Engineer: The target is a DUF1508 domain-containing protein from Nisaea: MIEIYIECWASPDGIRYPWSIWQDGRQVDSSHATSLYENPDEAEEAARKYCNDVLKTSPSNVVRL

The starting design is an antibody Fv: VH: QVQLQQSGAELVKPGASVKISCKASGYTFTSSISNWVKQRPGKGLEWIGQINHYNGDTNYNGKFKGKATLTADKSSSTAYMQFSSLTSEDSAVYFCARGHPVPPSAMDYWGQGTTLTVSS VL: DIQMTQTTSSLSASLGDRVSISCRASQDIDYYLNWYQQKPDGTVKLLIHYTAFWGSGVPSRFSGSGFGTDYSLTITNLEQEDIATYFCQQSDELPLTFGAGTKLEIK

A model of the two together, with the target as the first chain:
């Protein structure tokens, strides 16, 4: 079971929304070191594309934290 | 509310073993890892190792490999650290701290610490 | 192993001041730098993760910056509750390693 989490990180420069991907309750990948999106919709779109293009699967759930 | 509750202070003799517990509440235990950290006056903070609560995988600081054993019990949401062959050098405060298996991984919540005293 | 150096072991400042605490890594850690606050009673709290992002419930007067090997924590408008020891820690590779700490006192 693949789940997408859209995380919310705050700093003086604003809020950023990295995604992380969880398989069976375990985090297996993230955008933490590559992309910190300014918009949660963009983060979700990128995470779904990653699931389709890289993991070759559809996520069972998307959670916005 | 995320909370990590550690077991109480231990006073033991050299050569003994001790098992320190860290009970988690307020989050999904199996989605995280526990880090264990040693604090001695004058020696700062030393990372002992970590355990993945889902699959039991461990990573140890080489300094503590063979000395510390990390385990986790999913049913009680509790992580454990067992030390063996204790010496006075093991007298310290020991912390458990929550982390995540994929970097960047910060220790985002810490237990209150457990004081271990090894004296003859 | 990555060594983390905090060259200032203690500093003293006044209420309302601005202070900065430096931390240097022995190699590039690519922003994988965290800051922790340890109060005099021994309790530890995450202040900053990934160089610049606030931990839970952290006041905005704390901020972090840096890149490569050089990082800093800045505290503005110092308050009495900021009396603590501040540790940097890298999470770029195992073993995780900490700086020796900088003790902040309010005079």
């Amino acid at each position: 079971m693949i789940e997408i989490y859209i995380e919310c990180w705050a700093s003086p420069d604003g809020i950023r929304y990295p995604w992380s991907i969880w398989q069976d309750g375990r985090q297996v990948d993230s955008s933490h070191a590559t992309s910190l999106y300014e918009n949660p919709d963009e983060a979700e779109e990128a995470a779904r594309k990653y699931c389709n293009d890289v993991l070759k699967t559809s996520p069972s759930n998307v959670v916005r934290l | 509310q995320v909370q990590l509750q550690q077991s109480g202070a231990e006073l033991v003799k050299p050569g003994a073993s001790v098992k320190i517990s860290c009970k988690a509440s307020g989050y999904t235990f199996t989605s995280s890892i526990s880090n264990w950290v040693k604090q001695r006056p004058g020696k700062g903070l030393e990372w002992i190792g970590q355990i993945n609560h889902y699959n039991g995988d461990t990573n140890y600081n080489g300094k503590f490999k063979g000395k510390a054993t990390l385990t986790a019990d999913k049913s009680s949401s509790t992580a454990y650290m067992q030390f063996s062959s204790l010496t006075s050098e093991d007298s310290a405060v020991y912390f458990c701290a929550r982390g995540h298996p994929v970097p960047p991984s910060a220790m985002d919540y810490w237990g209150q610490g457990t004081t271990l005293t090894v004296s003859s | 192993d990555i060594q983390m150096t905090q060259t200032t072991s203690s500093l003293s400042a006044s209420l309302g001041d601005r202070v900065s605490i430096s931390c240097r890594a022995s190699q590039d850690i690519d922003y994988y730098l965290n800051w922790y606050q340890q109060k005099p009673d021994g309790t530890v709290k995450l202040l900053i993760h990934y160089t610049a992002f606030w931990g839970s419930g952290v006041p905005s007067r704390f901020s972090g910056s840096g890149f490569g090997t050089d990082y800093s924590l800045t505290i503005t408008n110092l308050e009495q509750e900021d009396i603590a020891t501040y540790f940097c820690q890298q999470s770029d590779e195992l073993p995780l390693t900490f700086g020796a700490g900088t003790k902040l006192e309010i005079k």

How does it sit?

Analyst: All structures and outcomes here come from computation, not experiment. Numbering is sequential along each chain; H: and L: mark the heavy and light chains, and target residues have no prefix.

CDR-H3 lies against Gln27 and His32. In CDR-H2, H:Tyr54 rests on Asp24 and H:Asp57 forms a salt bridge with Arg26. CDR-L2 covers Trp9 through Pro12 with aromatic side chains.

Engineer: What happens on changing L:tyrosine 50 to histidine?

Analyst: That is predicted to be neutral, so the working design stays. Either ring at this CDR-L2 position lies against Trp9, and a new contact between L:Tyr32 and Ala33 brings no evident gain.

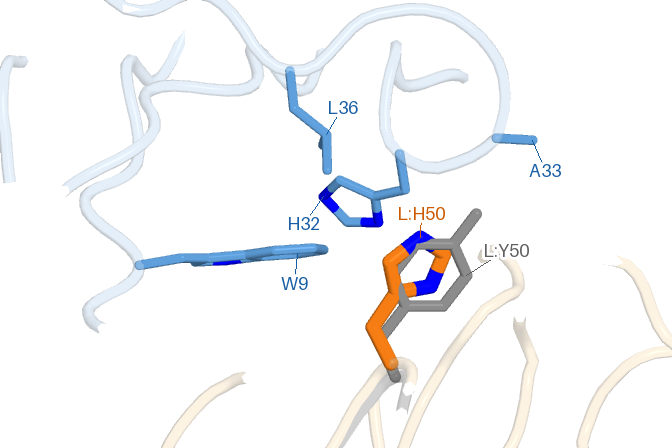
L:tyrosine 50 (gray) to histidine (orange), with target residues Trp9, His32, Ala33 and Leu36 in blue. Only one of the repeated predictions is pictured each time, with dashes for its possible hydrogen bonds; the text counts only contacts that most of the models share.

Engineer: What about H:proline 101 to isoleucine, H:proline 103 to isoleucine, H:methionine 107 to leucine and L:alanine 52 to glutamate together?

Analyst: The prediction is neutral, and none is kept. In CDR-H3, H:Ile101 loses proline's contact with Gln27, H:Ile103 only grazes the target, and H:Leu107 makes no lasting contact. In CDR-L2, L:Glu52 brings negative charge near Asp13.

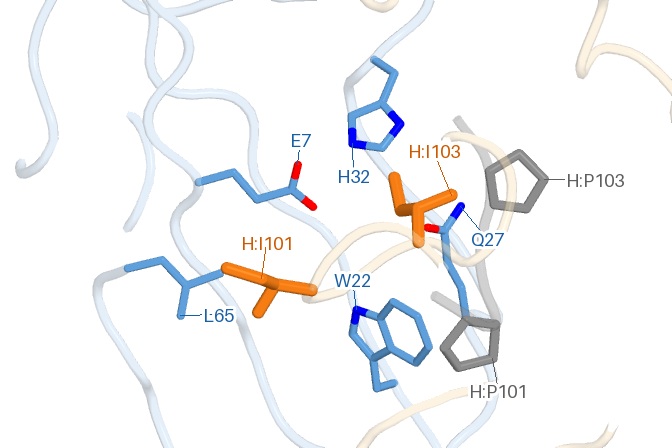
H:prolines 101 and 103 to isoleucine near Glu7, Gln27 and His32, with the old binder overlaid on the new pose.

Engineer: And H:proline 103 to isoleucine alone?

Analyst: This is predicted to be beneficial and enters the working design. Where proline skims His32, isoleucine settles against both His32 and Trp9, probably because its hydrophobic side chain reaches farther. H:His100 and H:Ser31 gain hydrogen bonds to Glu7 and Glu3, respectively, though some packing elsewhere is lost.

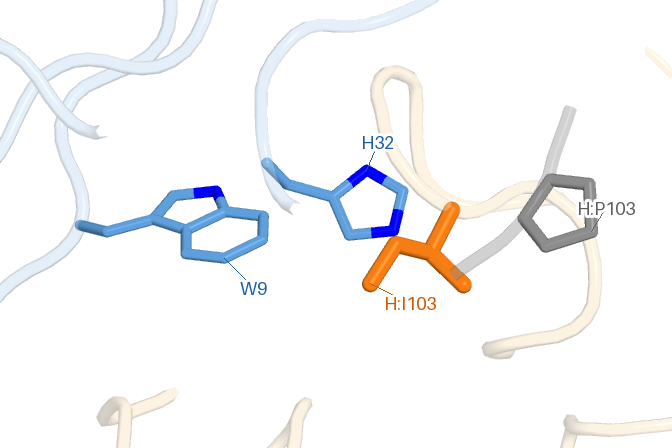
H:proline 103 to isoleucine beside Trp9 and His32, with the old binder overlaid on the new pose.

Engineer: How does H:histidine 100 to arginine fare?

Analyst: It is predicted to be strongly beneficial and is kept. This CDR-H3 histidine hydrogen-bonds to Glu7 and touches Trp9; arginine lies along Glu7 and forms a salt bridge. Its dependable positive charge likely suits the carboxylate better. The backbone of H:Val102 also gains a hydrogen bond to Glu7.

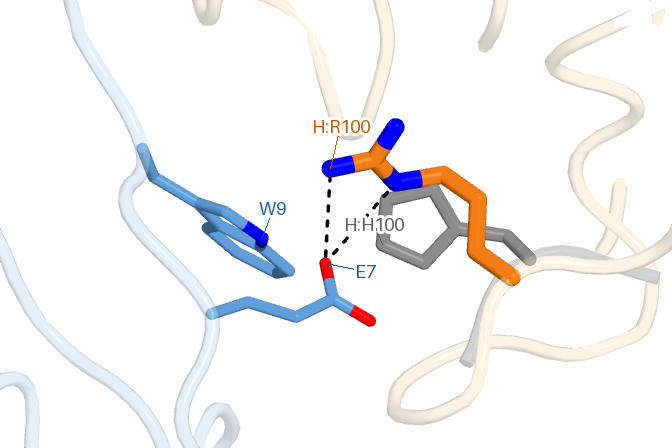
H:histidine 100 to arginine, with Glu7 and Trp9.

Engineer: What does L:tryptophan 54 to tyrosine do?

Analyst: The predicted effect is neutral, so tryptophan stays. Both residues cover Ala10, Ser11 and Pro12 from CDR-L2. The hydrogen bond to Ala10 joins two backbones and survives the swap.

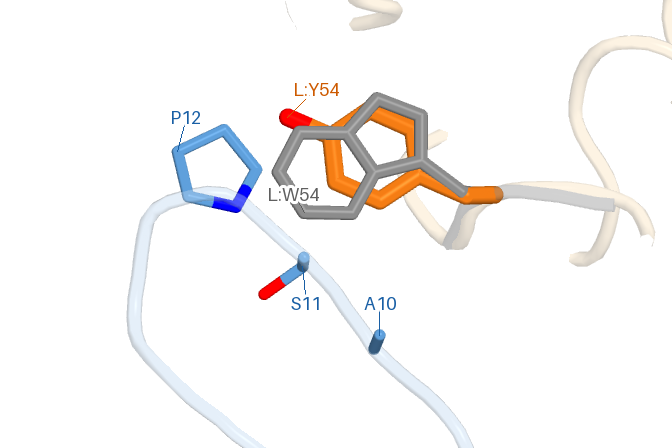
L:tryptophan 54 to tyrosine, with Ala10, Ser11 and Pro12.

Engineer: And H:valine 102 to asparagine?

Analyst: This step is predicted to be deleterious and is dropped. Valine nestles among Glu7, Trp9, Pro18, Ser20 and His32, with backbone hydrogen bonds to Glu7 and Gln27. Asparagine touches and hydrogen-bonds to Glu7 alone, suggesting that a polar amide fills this site poorly.

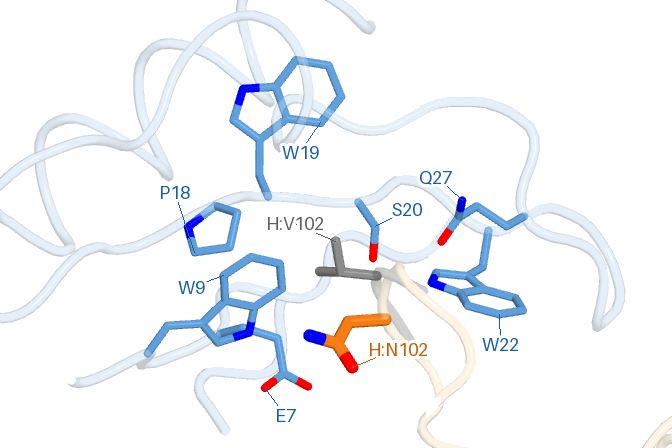
H:valine 102 to asparagine, with Glu7, Trp9, Pro18, Ser20 and Gln27.

Engineer: Suppose a step combines H:arginine 100 to leucine, L:tyrosine 32 to phenylalanine, L:phenylalanine 53 to tyrosine and L:tryptophan 54 to tyrosine?

Analyst: The set is predicted to be strongly deleterious and is discarded. Leucine cannot form the Glu7 salt bridge, and L:Phe32 loses a hydrogen bond that tyrosine makes to His32 in the working design. The CDR-L2 rings retain their contacts. The lost polar interactions are plausible causes, but this step cannot separate them.

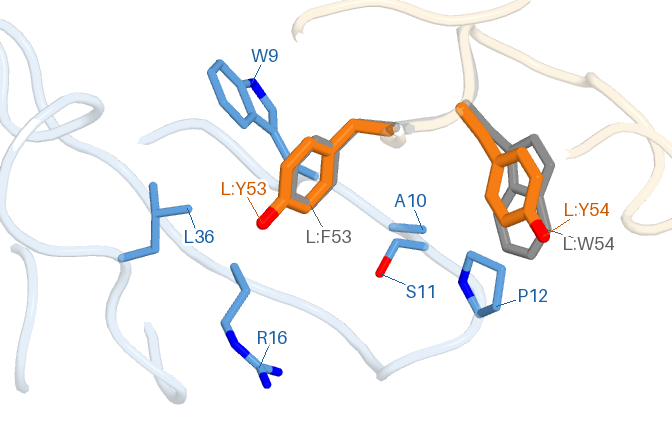
L:phenylalanine 53 and L:tryptophan 54 to tyrosine, with Trp9 through Pro12 and Leu36.

Engineer: What about just H:arginine 100 to glutamine?

Analyst: The prediction is strongly deleterious; arginine stays. Glutamine leaves Glu7 and merely brushes Trp22, while neighbouring backbone hydrogen bonds to Glu7 and Gln27 disappear. Alongside histidine and leucine, this suggests that the position needs positive charge, and polarity alone falls short.

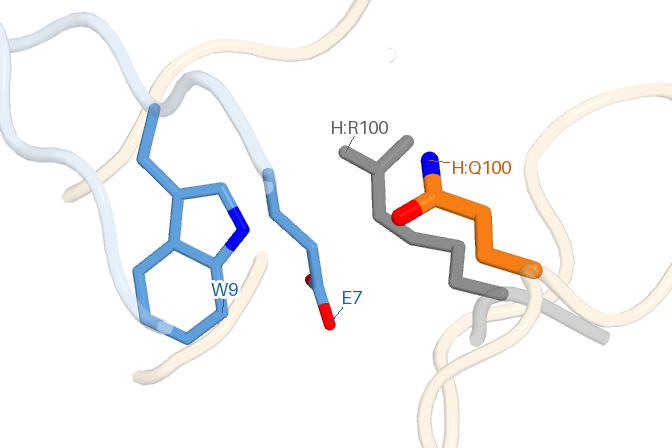
H:arginine 100 to glutamine, with Glu7 and Trp9.

Engineer: And L:tyrosine 32 to phenylalanine by itself?

Analyst: That is predicted to be deleterious, so it is not kept. The CDR-L1 ring still meets His32, but removing the hydroxyl removes the hydrogen bond, which probably explains the cost.

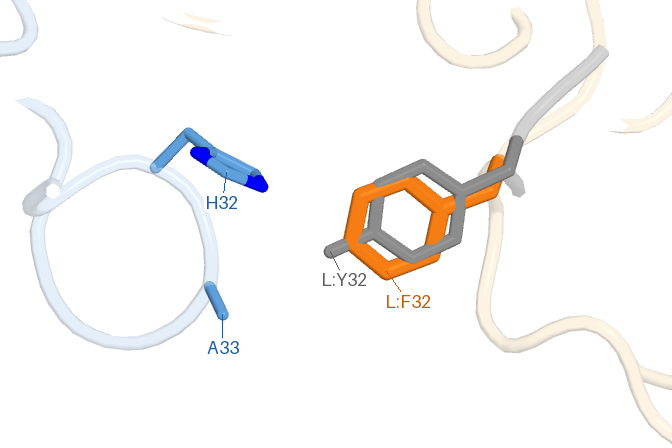
L:tyrosine 32 to phenylalanine, with His32 and Ala33.

Engineer: What follows from H:proline 104 to phenylalanine?

Analyst: A deleterious effect is predicted, and proline remains. In the working design it touches Trp22 and Gln27, whereas phenylalanine keeps only Trp22. Proline's compact, rigid ring may also help shape CDR-H3.

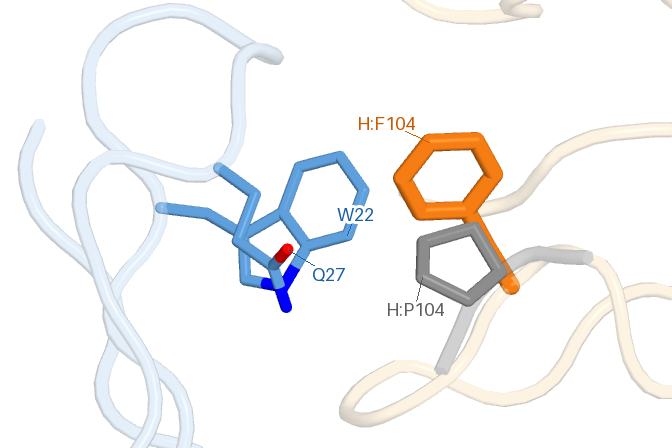
H:proline 104 to phenylalanine, with Trp22 and Gln27.

Engineer: How about H:proline 101 to valine, H:aspartate 108 to alanine, L:tyrosine 31 to aspartate and L:alanine 52 to glutamate?

Analyst: Together they are predicted to be beneficial, and all join the working design. H:Val101 keeps the Tyr5 contact that proline has by now and trades Leu65 for packing against Glu7 and Trp22. It retains backbone hydrogen bonds to Ser20, Trp22 and Gln27 and adds one to Glu7, plausibly through the amide hydrogen that proline lacks.

L:Glu52 rests on Ser11 but sits near the like-charged Asp13. The other two positions have no lasting target contact before or after, and H:Ser31 loses its bond to Glu3. No single change can take the credit.

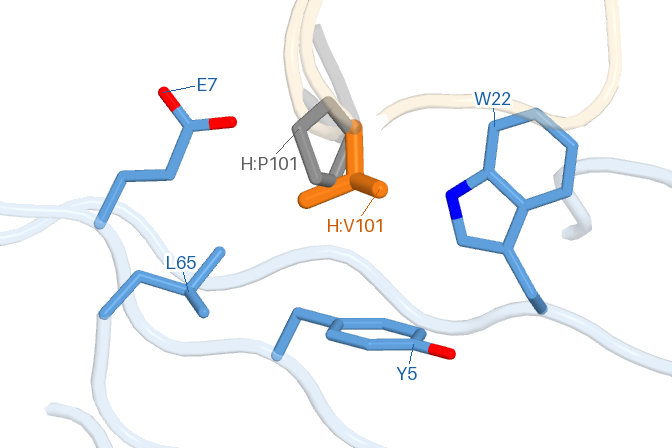
H:proline 101 to valine, with Tyr5, Glu7, Trp22 and Leu65.

Engineer: What of H:phenylalanine 29 to tyrosine, H:tyrosine 54 to arginine, H:aspartate 57 to tyrosine and L:tyrosine 32 to phenylalanine?

Analyst: This combination is predicted to be deleterious and is dropped. Either CDR-H1 ring lies against Val63 and Leu65. H:Arg54 gains a salt bridge to Glu3, but H:Tyr57 forfeits the one to Arg26, and L:Phe32 again lacks the His32 hydrogen bond. Those losses may outweigh the gain.

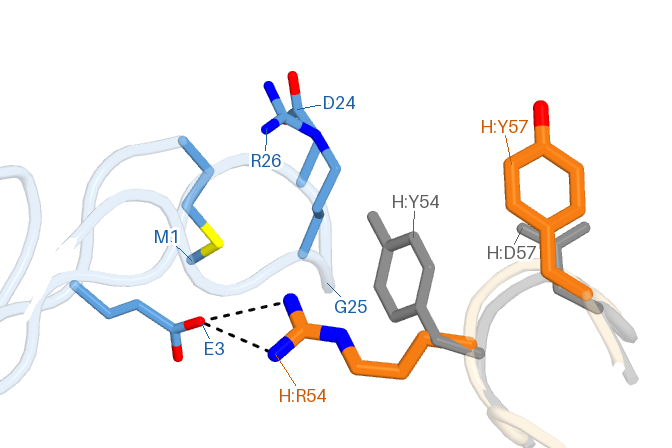
H:tyrosine 54 to arginine and H:aspartate 57 to tyrosine, with Glu3, Asp24, Gly25 and Arg26.

Engineer: And H:tyrosine 54 to arginine on its own?

Analyst: Alone it is predicted to be neutral, so tyrosine stays. Arginine keeps the Gly25 contact and exchanges packing against Asp24 for the Glu3 salt bridge, apparently an even trade. The previous step's cost therefore probably comes from its other changes.

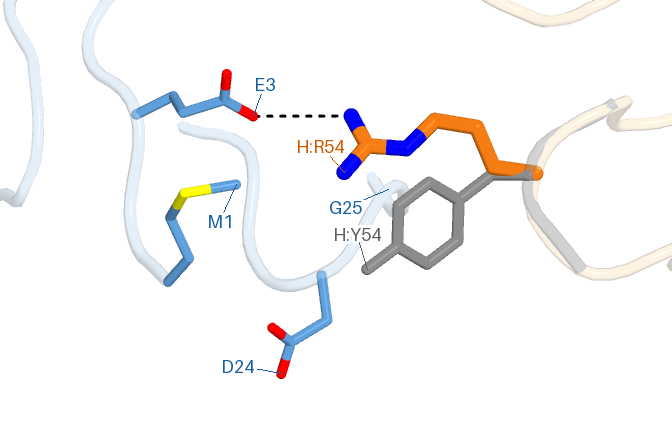
H:tyrosine 54 to arginine, with Glu3, Asp24 and Gly25.

Engineer: What happens with H:isoleucine 103 to proline?

Analyst: The reversal is predicted to be strongly deleterious, and isoleucine is retained. Proline touches His32 but loses Trp9, while H:Val102 loses its His32 contact and its backbone bond to Gln27. Isoleucine seems to help seat its neighbour too.

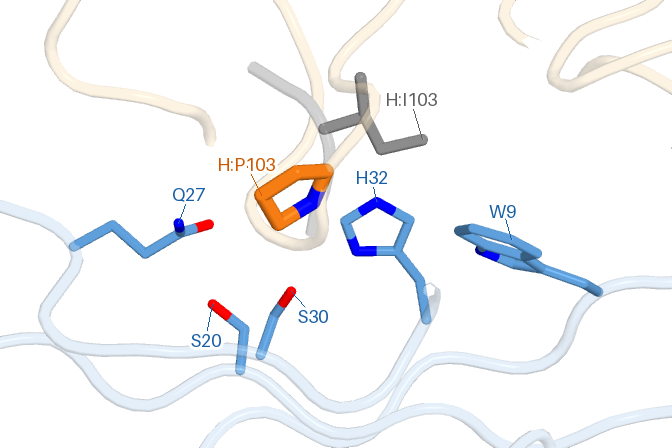
H:isoleucine 103 to proline, with Trp9, Gln27 and His32.

Engineer: And H:valine 101 to glycine?

Analyst: It is predicted to be deleterious, so valine stays. Packing against Tyr5, Glu7 and Trp22 vanishes, along with backbone bonds to Ser20 and Trp22. Glycine still bonds to Glu7 and Gln27, suggesting that a free backbone amide is not enough without a side chain.

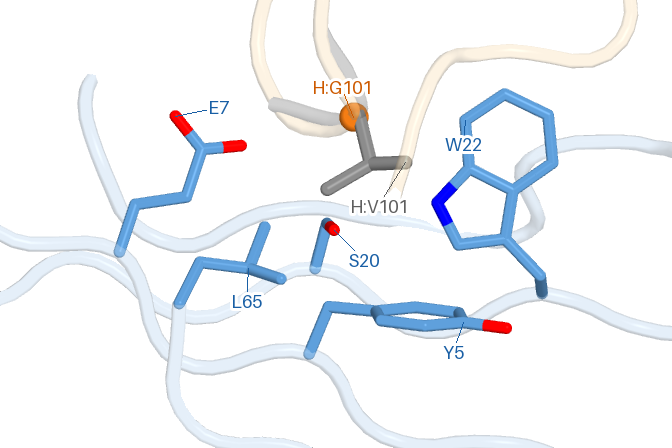
H:valine 101 to glycine, with Tyr5, Glu7, Ser20 and Trp22.

Engineer: Which design is best overall?

Analyst: The working design carrying H:Arg100, H:Val101, H:Ile103, H:Ala108, L:Asp31 and L:Glu52. It is predicted to bind far better than the start, with a confidently modelled interface.

Its sequence is: VH: QVQLQQSGAELVKPGASVKISCKASGYTFTSSISNWVKQRPGKGLEWIGQINHYNGDTNYNGKFKGKATLTADKSSSTAYMQFSSLTSEDSAVYFCARGRVVIPSAMAYWGQGTTLTVSS VL: DIQMTQTTSSLSASLGDRVSISCRASQDIDDYLNWYQQKPDGTVKLLIHYTEFWGSGVPSRFSGSGFGTDYSLTITNLEQEDIATYFCQQSDELPLTFGAGTKLEIK

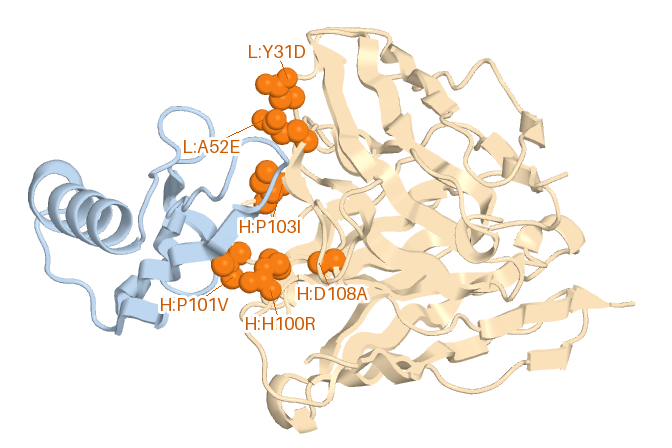
The final complex, with the target pale blue, the binder pale orange and side chains that differ from the start as orange spheres.

Engineer: What does this target want from a binder?

Analyst: The predictions favor a CDR-H3 that hydrogen-bonds to the target's strands through its backbone, with positive H:Arg100 paired to Glu7. Branched hydrophobic residues follow: H:Val101 against Tyr5 and Trp22, then H:Val102 and H:Ile103 against Trp9 and His32. Compact H:Pro104 and the hydroxyl of L:Tyr32 are also preferred.

Around that core, CDR-L2 aromatics cover Trp9 through Pro12, and H:Asp57 pairs with Arg26, though its value is not isolated. L:Trp54 tolerates tyrosine and H:Tyr54 tolerates arginine. The predictions argue against neutralizing H:Arg100, stripping H:Val101 of its side chain, making H:Val102 polar, returning H:Ile103 to proline or replacing H:Pro104 with a bulky ring.